Designing an antibody Fv against the Haemophilus prophage CP4-57 regulatory protein

How does an antibody cover a surface that is both oily and charged? This largely helical site on the prophage CP4-57 regulatory protein of Haemophilus mixes leucines, valines and a tryptophan with arginines and glutamates. Burying nonpolar groups is generally favorable, whereas polar groups pulled out of water need new partners.

Target sequence: MPDKTTTPSNDTEQAPRFLRRKSTAERLGVSLTTLDDWRNPKAKRYRPDFPKAIKVANGATCFLESEINAYVLKLANECRVS

Starting Fv: VH: QVQLQESGPGLVKPSETLSLTCTVSGFSDDFSLDHWVRQAPGKGLEWLGVIVGTTLTAYNTPFTSRLTISVDTSKNQFSLKLSSVTAADTAVYYCARNQLGEDEHWGQGTLVTVSS VL: EIVLTQSPDFQSVTPKEKVTITCRASQSVGNYLHWYQQKPDQSPKLLIKHASTLVSGIPSRFSGSGSGTDFTLTINSLEAEDAATYYCQQSTTLPDTFGQGTKLEIK

Structure prediction before any mutation:
Amino acid sequence: MPDKTTTPSNDTEQAPRFLRRKSTAERLGVSLTTLDDWRNPKAKRYRPDFPKAIKVANGATCFLESEINAYVLKLANECRVS
Amino acid sequence: QVQLQESGPGLVKPSETLSLTCTVSGFSDDFSLDHWVRQAPGKGLEWLGVIVGTTLTAYNTPFTSRLTISVDTSKNQFSLKLSSVTAADTAVYYCARNQLGEDEHWGQGTLVTVSS
Amino acid sequence: EIVLTQSPDFQSVTPKEKVTITCRASQSVGNYLHWYQQKPDQSPKLLIKHASTLVSGIPSRFSGSGSGTDFTLTINSLEAEDAATYYCQQSTTLPDTFGQGTKLEIK
Repeated sequence: MPDKTTTPSNDTEQAPRFLRRKSTAERLGVSLTTLDDWRNPKAKRYRPDFPKAIKVANGATCFLESEINAYVLKLANECRVS
Repeated sequence: QVQLQESGPGLVKPSETLSLTCTVSGFSDDFSLDHWVRQAPGKGLEWLGVIVGTTLTAYNTPFTSRLTISVDTSKNQFSLKLSSVTAADTAVYYCARNQLGEDEHWGQGTLVTVSS
Repeated sequence: EIVLTQSPDFQSVTPKEKVTITCRASQSVGNYLHWYQQKPDQSPKLLIKHASTLVSGIPSRFSGSGSGTDFTLTINSLEAEDAATYYCQQSTTLPDTFGQGTKLEIK
């Protein structure tokens, strides 16, 4: 059975949203180069805790919006402690 | 080398919206926290708010209903809008940036006078 | 909100003397307490970060100490160029807050 449950407007949960690389970099306020460096184990700026990419049906690389939003908070804390 | 510069109208009428832009340059391409701080003439520093990345904001309590901070990464700018201003909003406005692995940098400040 | 209270509000000081400025937080800020100098018509300039770390390019006569709720900025041999207003700032909890300032004048 397909799940077509409608979430009431006052609930806190939303359907998962995906961000492509460009939207992810824009959310973080960085270039695609910086985003790609954060994901690359051989790059000086590699961030091993950066959210894992997800391949969607057309082969595009995406990220869960909720994971990117949580990571923004992690980076904000890092700026404040450095 | 690194530079922040505030720009915008120096005079704003009461009840209107104060709008400022901070143009940044010379920073490396990395994650930043972008802040606004103000100082009324002869008074102390007052933190207004921060934008984290491009979407997450936090505002000081007195400003939560009137303040909007936003980013335009294509122009290397972040902005402040403060609605419904009064004479009490007359101040020098500073922008500042904290970037990963860097010391904090400040703009030179711009005076905004709220007057009829 | 964390309130920072500086003491004194104002101090007139003779050159070469030692100056002590205190900052007390309403709750613990760990070591996320920073000191700024502001000269007339200038933006604030960071002197000390994380309670005691001297920022590059700042003269060694400046030092900071303390942790938790009680912090001190010390100028060990005051120079005429040190006349300014000094602010503490905490970055432990949003909103960031500043002390009310300490104005330092030269006799």

The structures here are computed models, so every effect on binding is a prediction and not a measurement. Binder residues carry H: for the heavy chain or L: for the light chain, and target residues have no prefix. Numbering is sequential along each chain. Each candidate is made from and compared with the current lead, initially the starting Fv.

What does L:Asp96→Gly do in CDR-L3? Predicted binding is reduced. The aspartate forms a salt bridge with Arg80, while glycine makes no lasting contact, and L:His50 also stops resting against Ser82. Losing the charge pair is the likely cost.

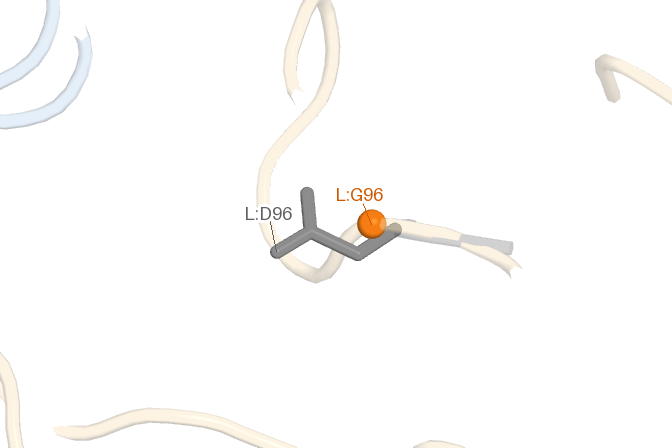
L:Asp96→Gly, with the old binder laid onto the new pose, shows the old side chain in gray and the new in orange, with no target residue (blue in close-ups) near enough to draw. Each close-up shows one of several predicted models, with close polar atoms joined by dashes; the description keeps to bonds found in a majority of the models.

How does H:Thr54→Ala fare in CDR-H2? It is predicted to be harmful. The backbone-to-backbone hydrogen bond with Arg27 survives, but the threonine hydroxyl's bonds to the backbone of Glu26 and Arg27 disappear. Alanine apparently brings nothing in exchange.

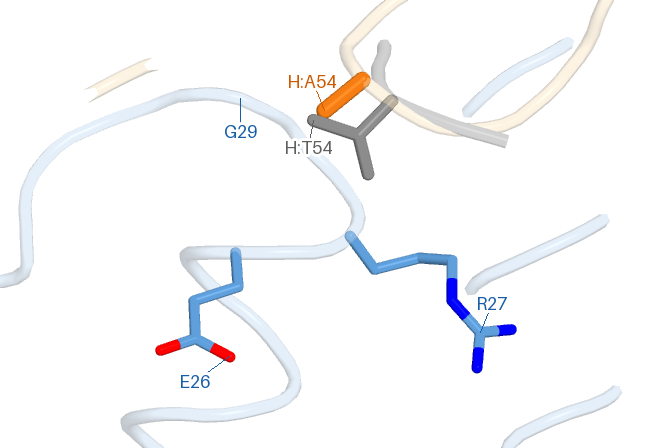
H:Thr54→Ala is shown with Glu26, Arg27 and Gly29.

What follows from H:Gly101→Pro in CDR-H3? This candidate has reduced predicted binding. Glycine only grazes Ser82 and proline makes no consistent contact, so the contacts explain little. Proline's ring may restrict a backbone shape the loop needs.

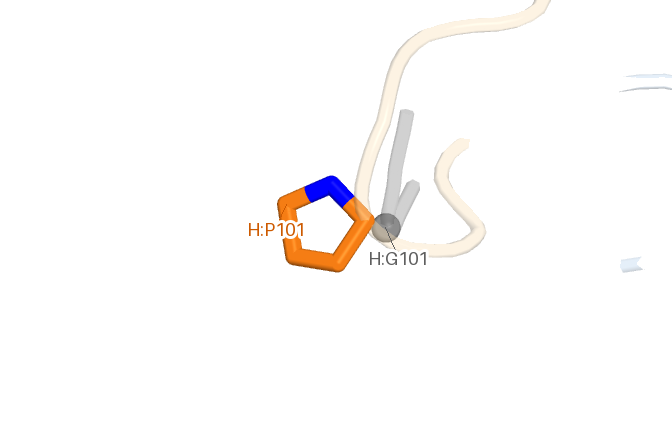
H:Gly101→Pro is shown with no target residue close enough to draw.

What is the effect of L:Tyr32→Ser in CDR-L1? Predicted binding is essentially unchanged, and the current lead keeps tyrosine. Its ring lies against Val81, whereas serine has no stable contact, suggesting that this packing is dispensable.

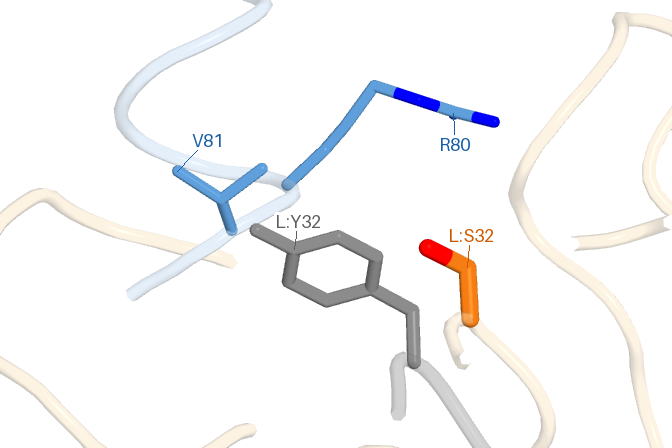
L:Tyr32→Ser appears beside Arg80 and Val81.

How does the interface respond to H:Leu100→Trp in CDR-H3? Predicted binding is greatly reduced. Leucine sits against Glu78 and Cys79. Tryptophan keeps both and adds Arg47 and Leu75, while H:Asp30 gains a salt bridge to Arg47. These additions do not explain the loss, though accommodating the bulky ring may strain the fit.

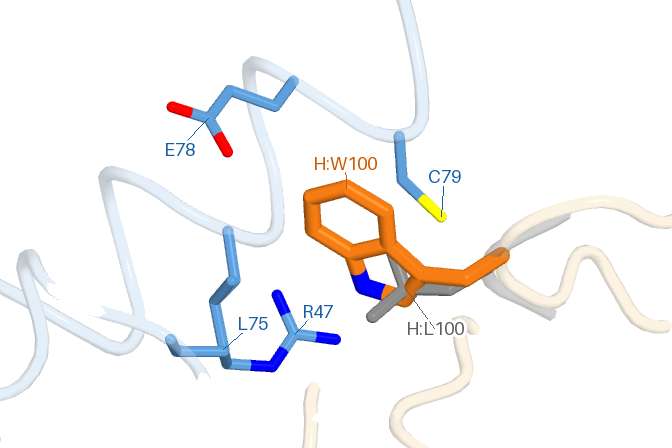
H:Leu100→Trp is drawn with Arg47, Leu75, Glu78 and Cys79.

What about H:Leu33→Val in CDR-H1? The substitution is predicted to be harmful. Leucine spans Ala76, Cys79 and Arg80, but the shorter valine reaches only the first two. Reach seems to matter here, even between similarly nonpolar side chains.

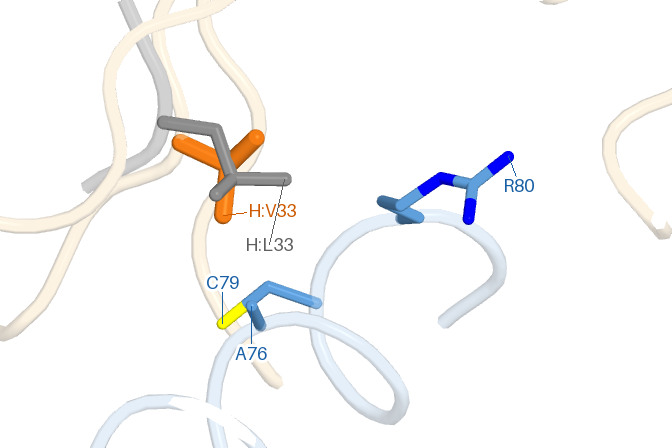
H:Leu33→Val is shown with Ala76, Cys79 and Arg80.

Does L:Thr92→Val in CDR-L3 alter anything? It is predicted to be harmless but brings no gain, so it is not kept. Both of these similarly shaped residues merely brush Arg80, and the hydroxyl probably contributes little.

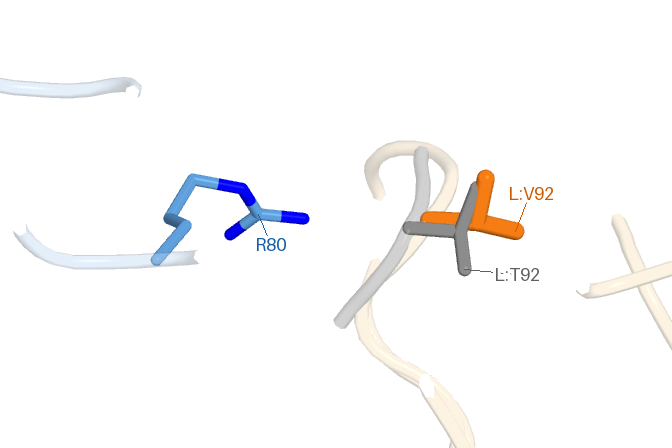
L:Thr92→Val appears beside Arg80.

What happens with H:Asp29→Leu in CDR-H1? Predicted binding stays about the same, and aspartate remains in the current lead. It nestles against Ser31, hydrogen-bonds to Ser31 and Thr34, and uses its backbone to bond with Thr34 and Arg45. Leucine only skims Val30, Ser31 and Thr34, and H:Phe31 loses contact with Trp38. The contacts do not explain why these losses are tolerated.

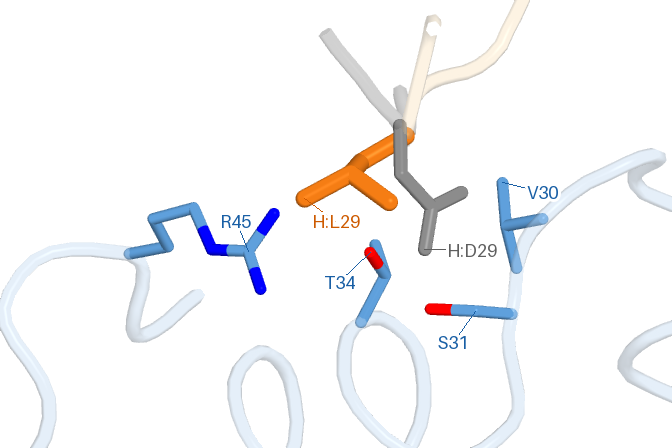
H:Asp29→Leu is drawn with Val30, Ser31, Thr34 and Arg45.

And H:Asp29→Ser at the same position? Here predicted binding is reduced. Serine still touches Ser31 and bonds to Thr34 through both side chain and backbone, but the hydrogen bonds to Ser31 and Arg45 are gone. That cannot be the whole reason, because leucine loses them too.

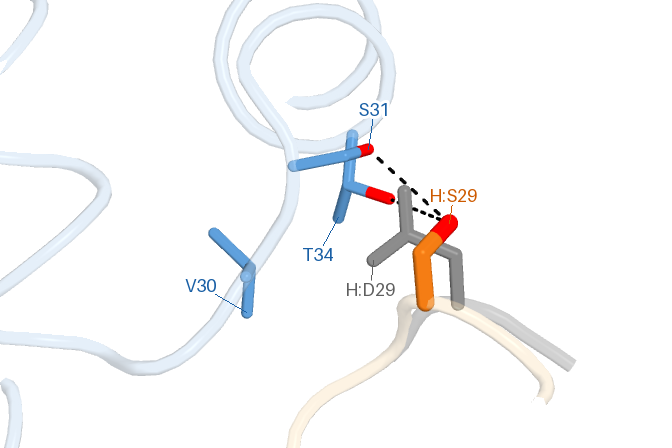
H:Asp29→Ser is shown with Val30, Ser31 and Thr34.

How does H:Asp29→Ala compare with the current lead? It is predicted to be harmful. Of aspartate's network, only the backbone bond to Thr34 remains, and H:Leu100 loses contact with Glu78. Perhaps leucine's larger nonpolar surface offsets the missing bonds in a way that serine and alanine cannot, although its faint contacts leave this uncertain.

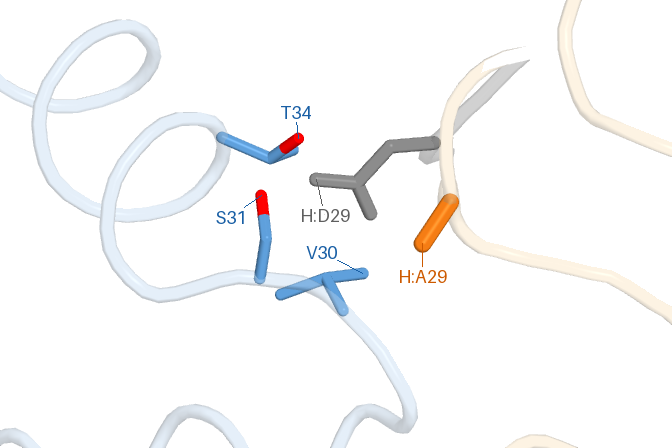
H:Asp29→Ala appears with Val30, Ser31 and Thr34.

What does L:Leu94→Arg do in CDR-L3? It reduces predicted binding. Either residue makes only glancing contact with Arg80, but the salt bridge from L:Asp96 to Arg80 is lost. The added positive charge may repel Arg80 or compete for the aspartate.

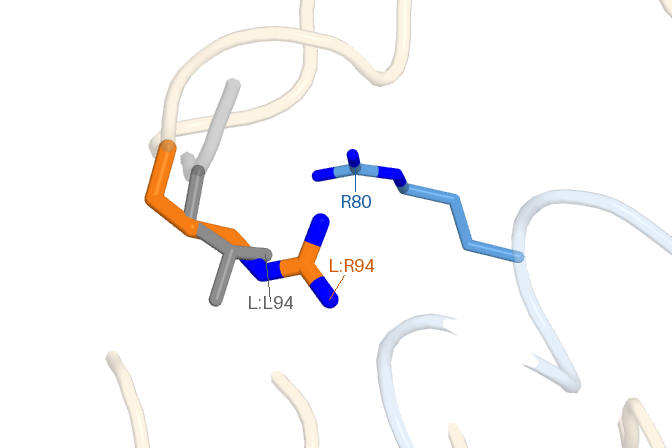
L:Leu94→Arg is drawn with Arg80.

What of the opposite charge, L:Leu94→Asp? This is also predicted to be harmful. A marginal contact with Arg80 becomes a salt bridge, which does not account for the result. Stripping water from another carboxylate near L:Asp96 may cost more than the bridge returns, and both substitutions suggest that this position suits an uncharged residue.

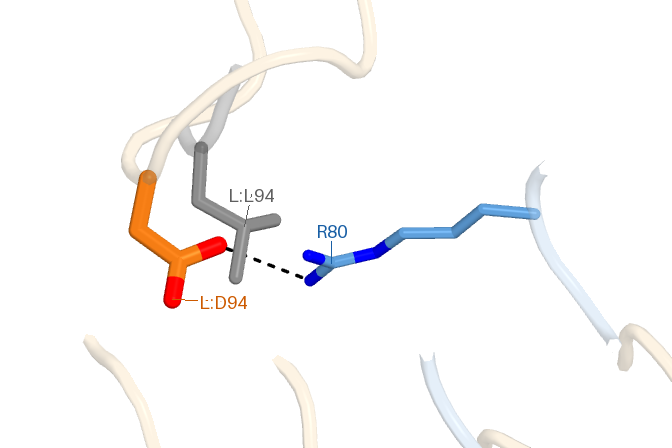
L:Leu94→Asp is shown beside Arg80.

How does H:Gly53→Asn fare in CDR-H2? Predicted binding is sharply reduced. Glycine lightly touches Arg27 and Leu28, whereas the asparagine candidate cannot be placed reliably on the target, so its contacts are unknown. There may be no room for a side chain, or the loop may need backbone angles that favor glycine.

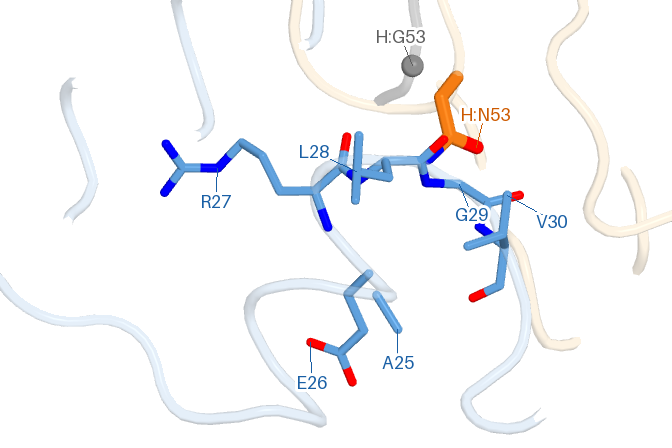
H:Gly53→Asn, laid onto the earlier design's pose, is shown with target residues Ala25 through Val30.

What is the effect of L:Ser91→Phe in CDR-L3? Predicted binding is improved, and this candidate becomes the current lead. Phenylalanine preserves the backbone hydrogen bond to Arg80 and adds packing against that residue. An aromatic ring suits arginine's long chain and flat charged tip, which plausibly explains the gain.

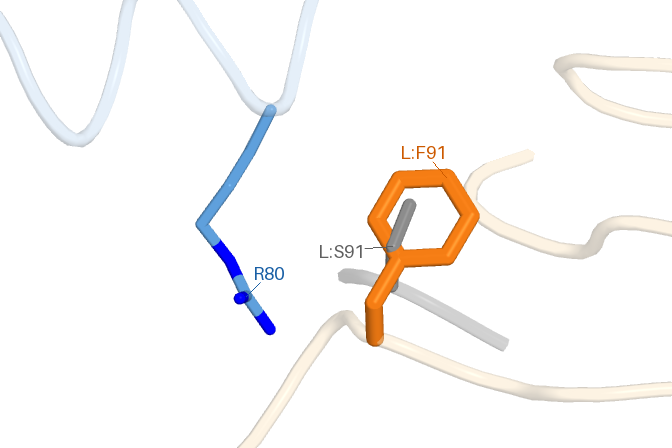
L:Ser91→Phe appears with Arg80.

With L:Phe91 in place, what does H:Asp34→Asn do in CDR-H1? It is predicted to be harmful and is not kept. Neither residue has a persistent target contact, so the cause is unclear. The charge might help organize neighboring loops or act at a distance.

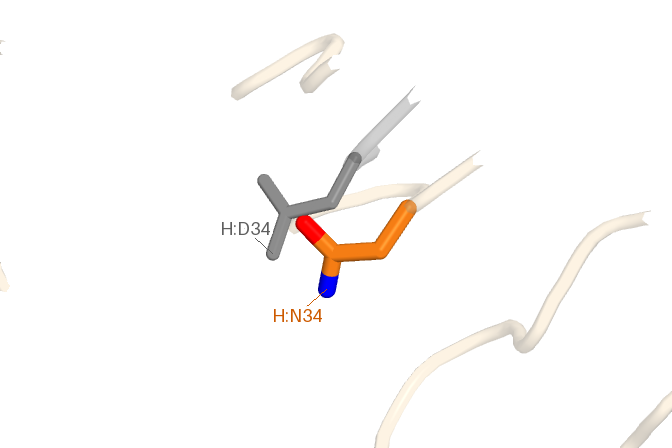
H:Asp34→Asn is shown with no target residue near enough to include.

What happens with H:Thr54→Gly in CDR-H2? It is predicted to be helpful and joins L:Phe91 in the current lead. Glycine keeps the backbone bond with Arg27 but gives up threonine's side-chain hydrogen bonds and its packing against Glu26. Elsewhere, framework residue H:Thr73 meets Val30, while H:Leu56 parts from Leu73. Alanine loses the same hydrogen bonds with the opposite outcome, so glycine's flexibility or lack of a side chain may let the heavy chain settle differently.

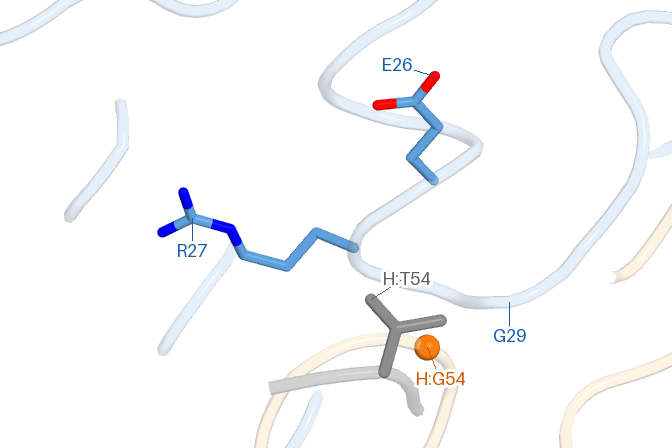
H:Thr54→Gly is drawn with Glu26, Arg27 and Gly29.

What follows from H:Asn98→Glu in CDR-H3? Predicted binding is about unchanged, and the current lead stands. Asparagine scarcely reaches Cys79, while glutamate forms a salt bridge with Arg80. The attraction may be offset by the cost of burying a charge.

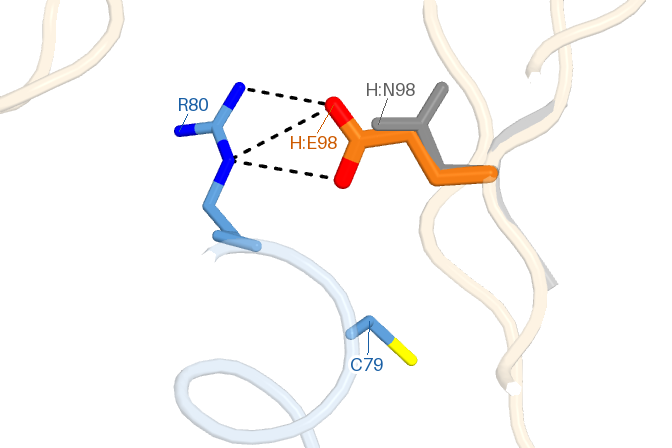
H:Asn98→Glu appears with Cys79 and Arg80.

The best design overall carries L:Ser91→Phe and H:Thr54→Gly. Its predicted binding is greatly improved over the start, and its interface is modeled with confidence.

Final Fv: VH: QVQLQESGPGLVKPSETLSLTCTVSGFSDDFSLDHWVRQAPGKGLEWLGVIVGGTLTAYNTPFTSRLTISVDTSKNQFSLKLSSVTAADTAVYYCARNQLGEDEHWGQGTLVTVSS VL: EIVLTQSPDFQSVTPKEKVTITCRASQSVGNYLHWYQQKPDQSPKLLIKHASTLVSGIPSRFSGSGSGTDFTLTINSLEAEDAATYYCQQFTTLPDTFGQGTKLEIK

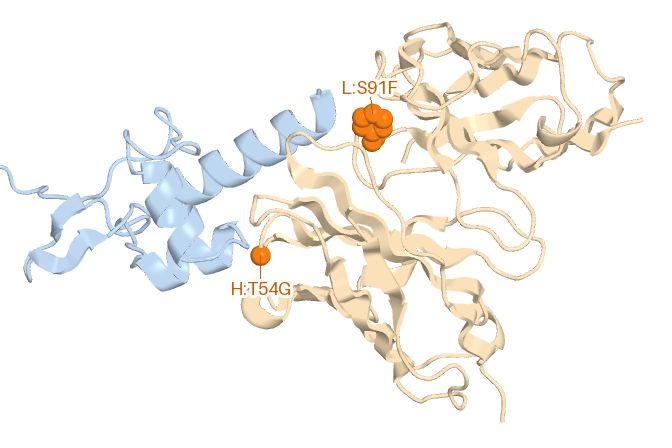
The whole final complex shows the target in pale blue and the binder in pale orange, with orange spheres marking the changes from the start, L:Ser91→Phe and H:Thr54→Gly.

What, then, does this target want from a binder? The predictions favor fitted nonpolar side chains along its C-terminal helix. H:Phe31 covers Val72, Leu75, Ala76 and Cys79 as well as Trp38, H:Leu33 meets Ala76 and Cys79, and H:Leu100 meets Glu78 and Cys79. Against Arg80 they favor an aromatic ring, L:Phe91, while L:Tyr32 packs alongside and L:His50 bonds to the target backbone. L:Asp96 is preferred to glycine, although neither its salt bridge nor the L:Phe91 backbone bond appears among the final model's contacts.

Near Arg27, the predictions favor glycine at H:53 and H:54, with a backbone hydrogen bond from the latter and packing from H:Thr55 and H:Thr73. H:Asp29 supplies hydrogen bonds to Ser31, Thr34 and Arg45, though leucine is tolerated there. The models argue against serine or alanine at H:29, shortening H:Leu33, neutralizing H:Asp34, proline at H:101, either charge at L:94 and, most strongly, asparagine at H:53 or tryptophan at H:100. Extra contacts or salt bridges alone do not ensure improved predicted binding.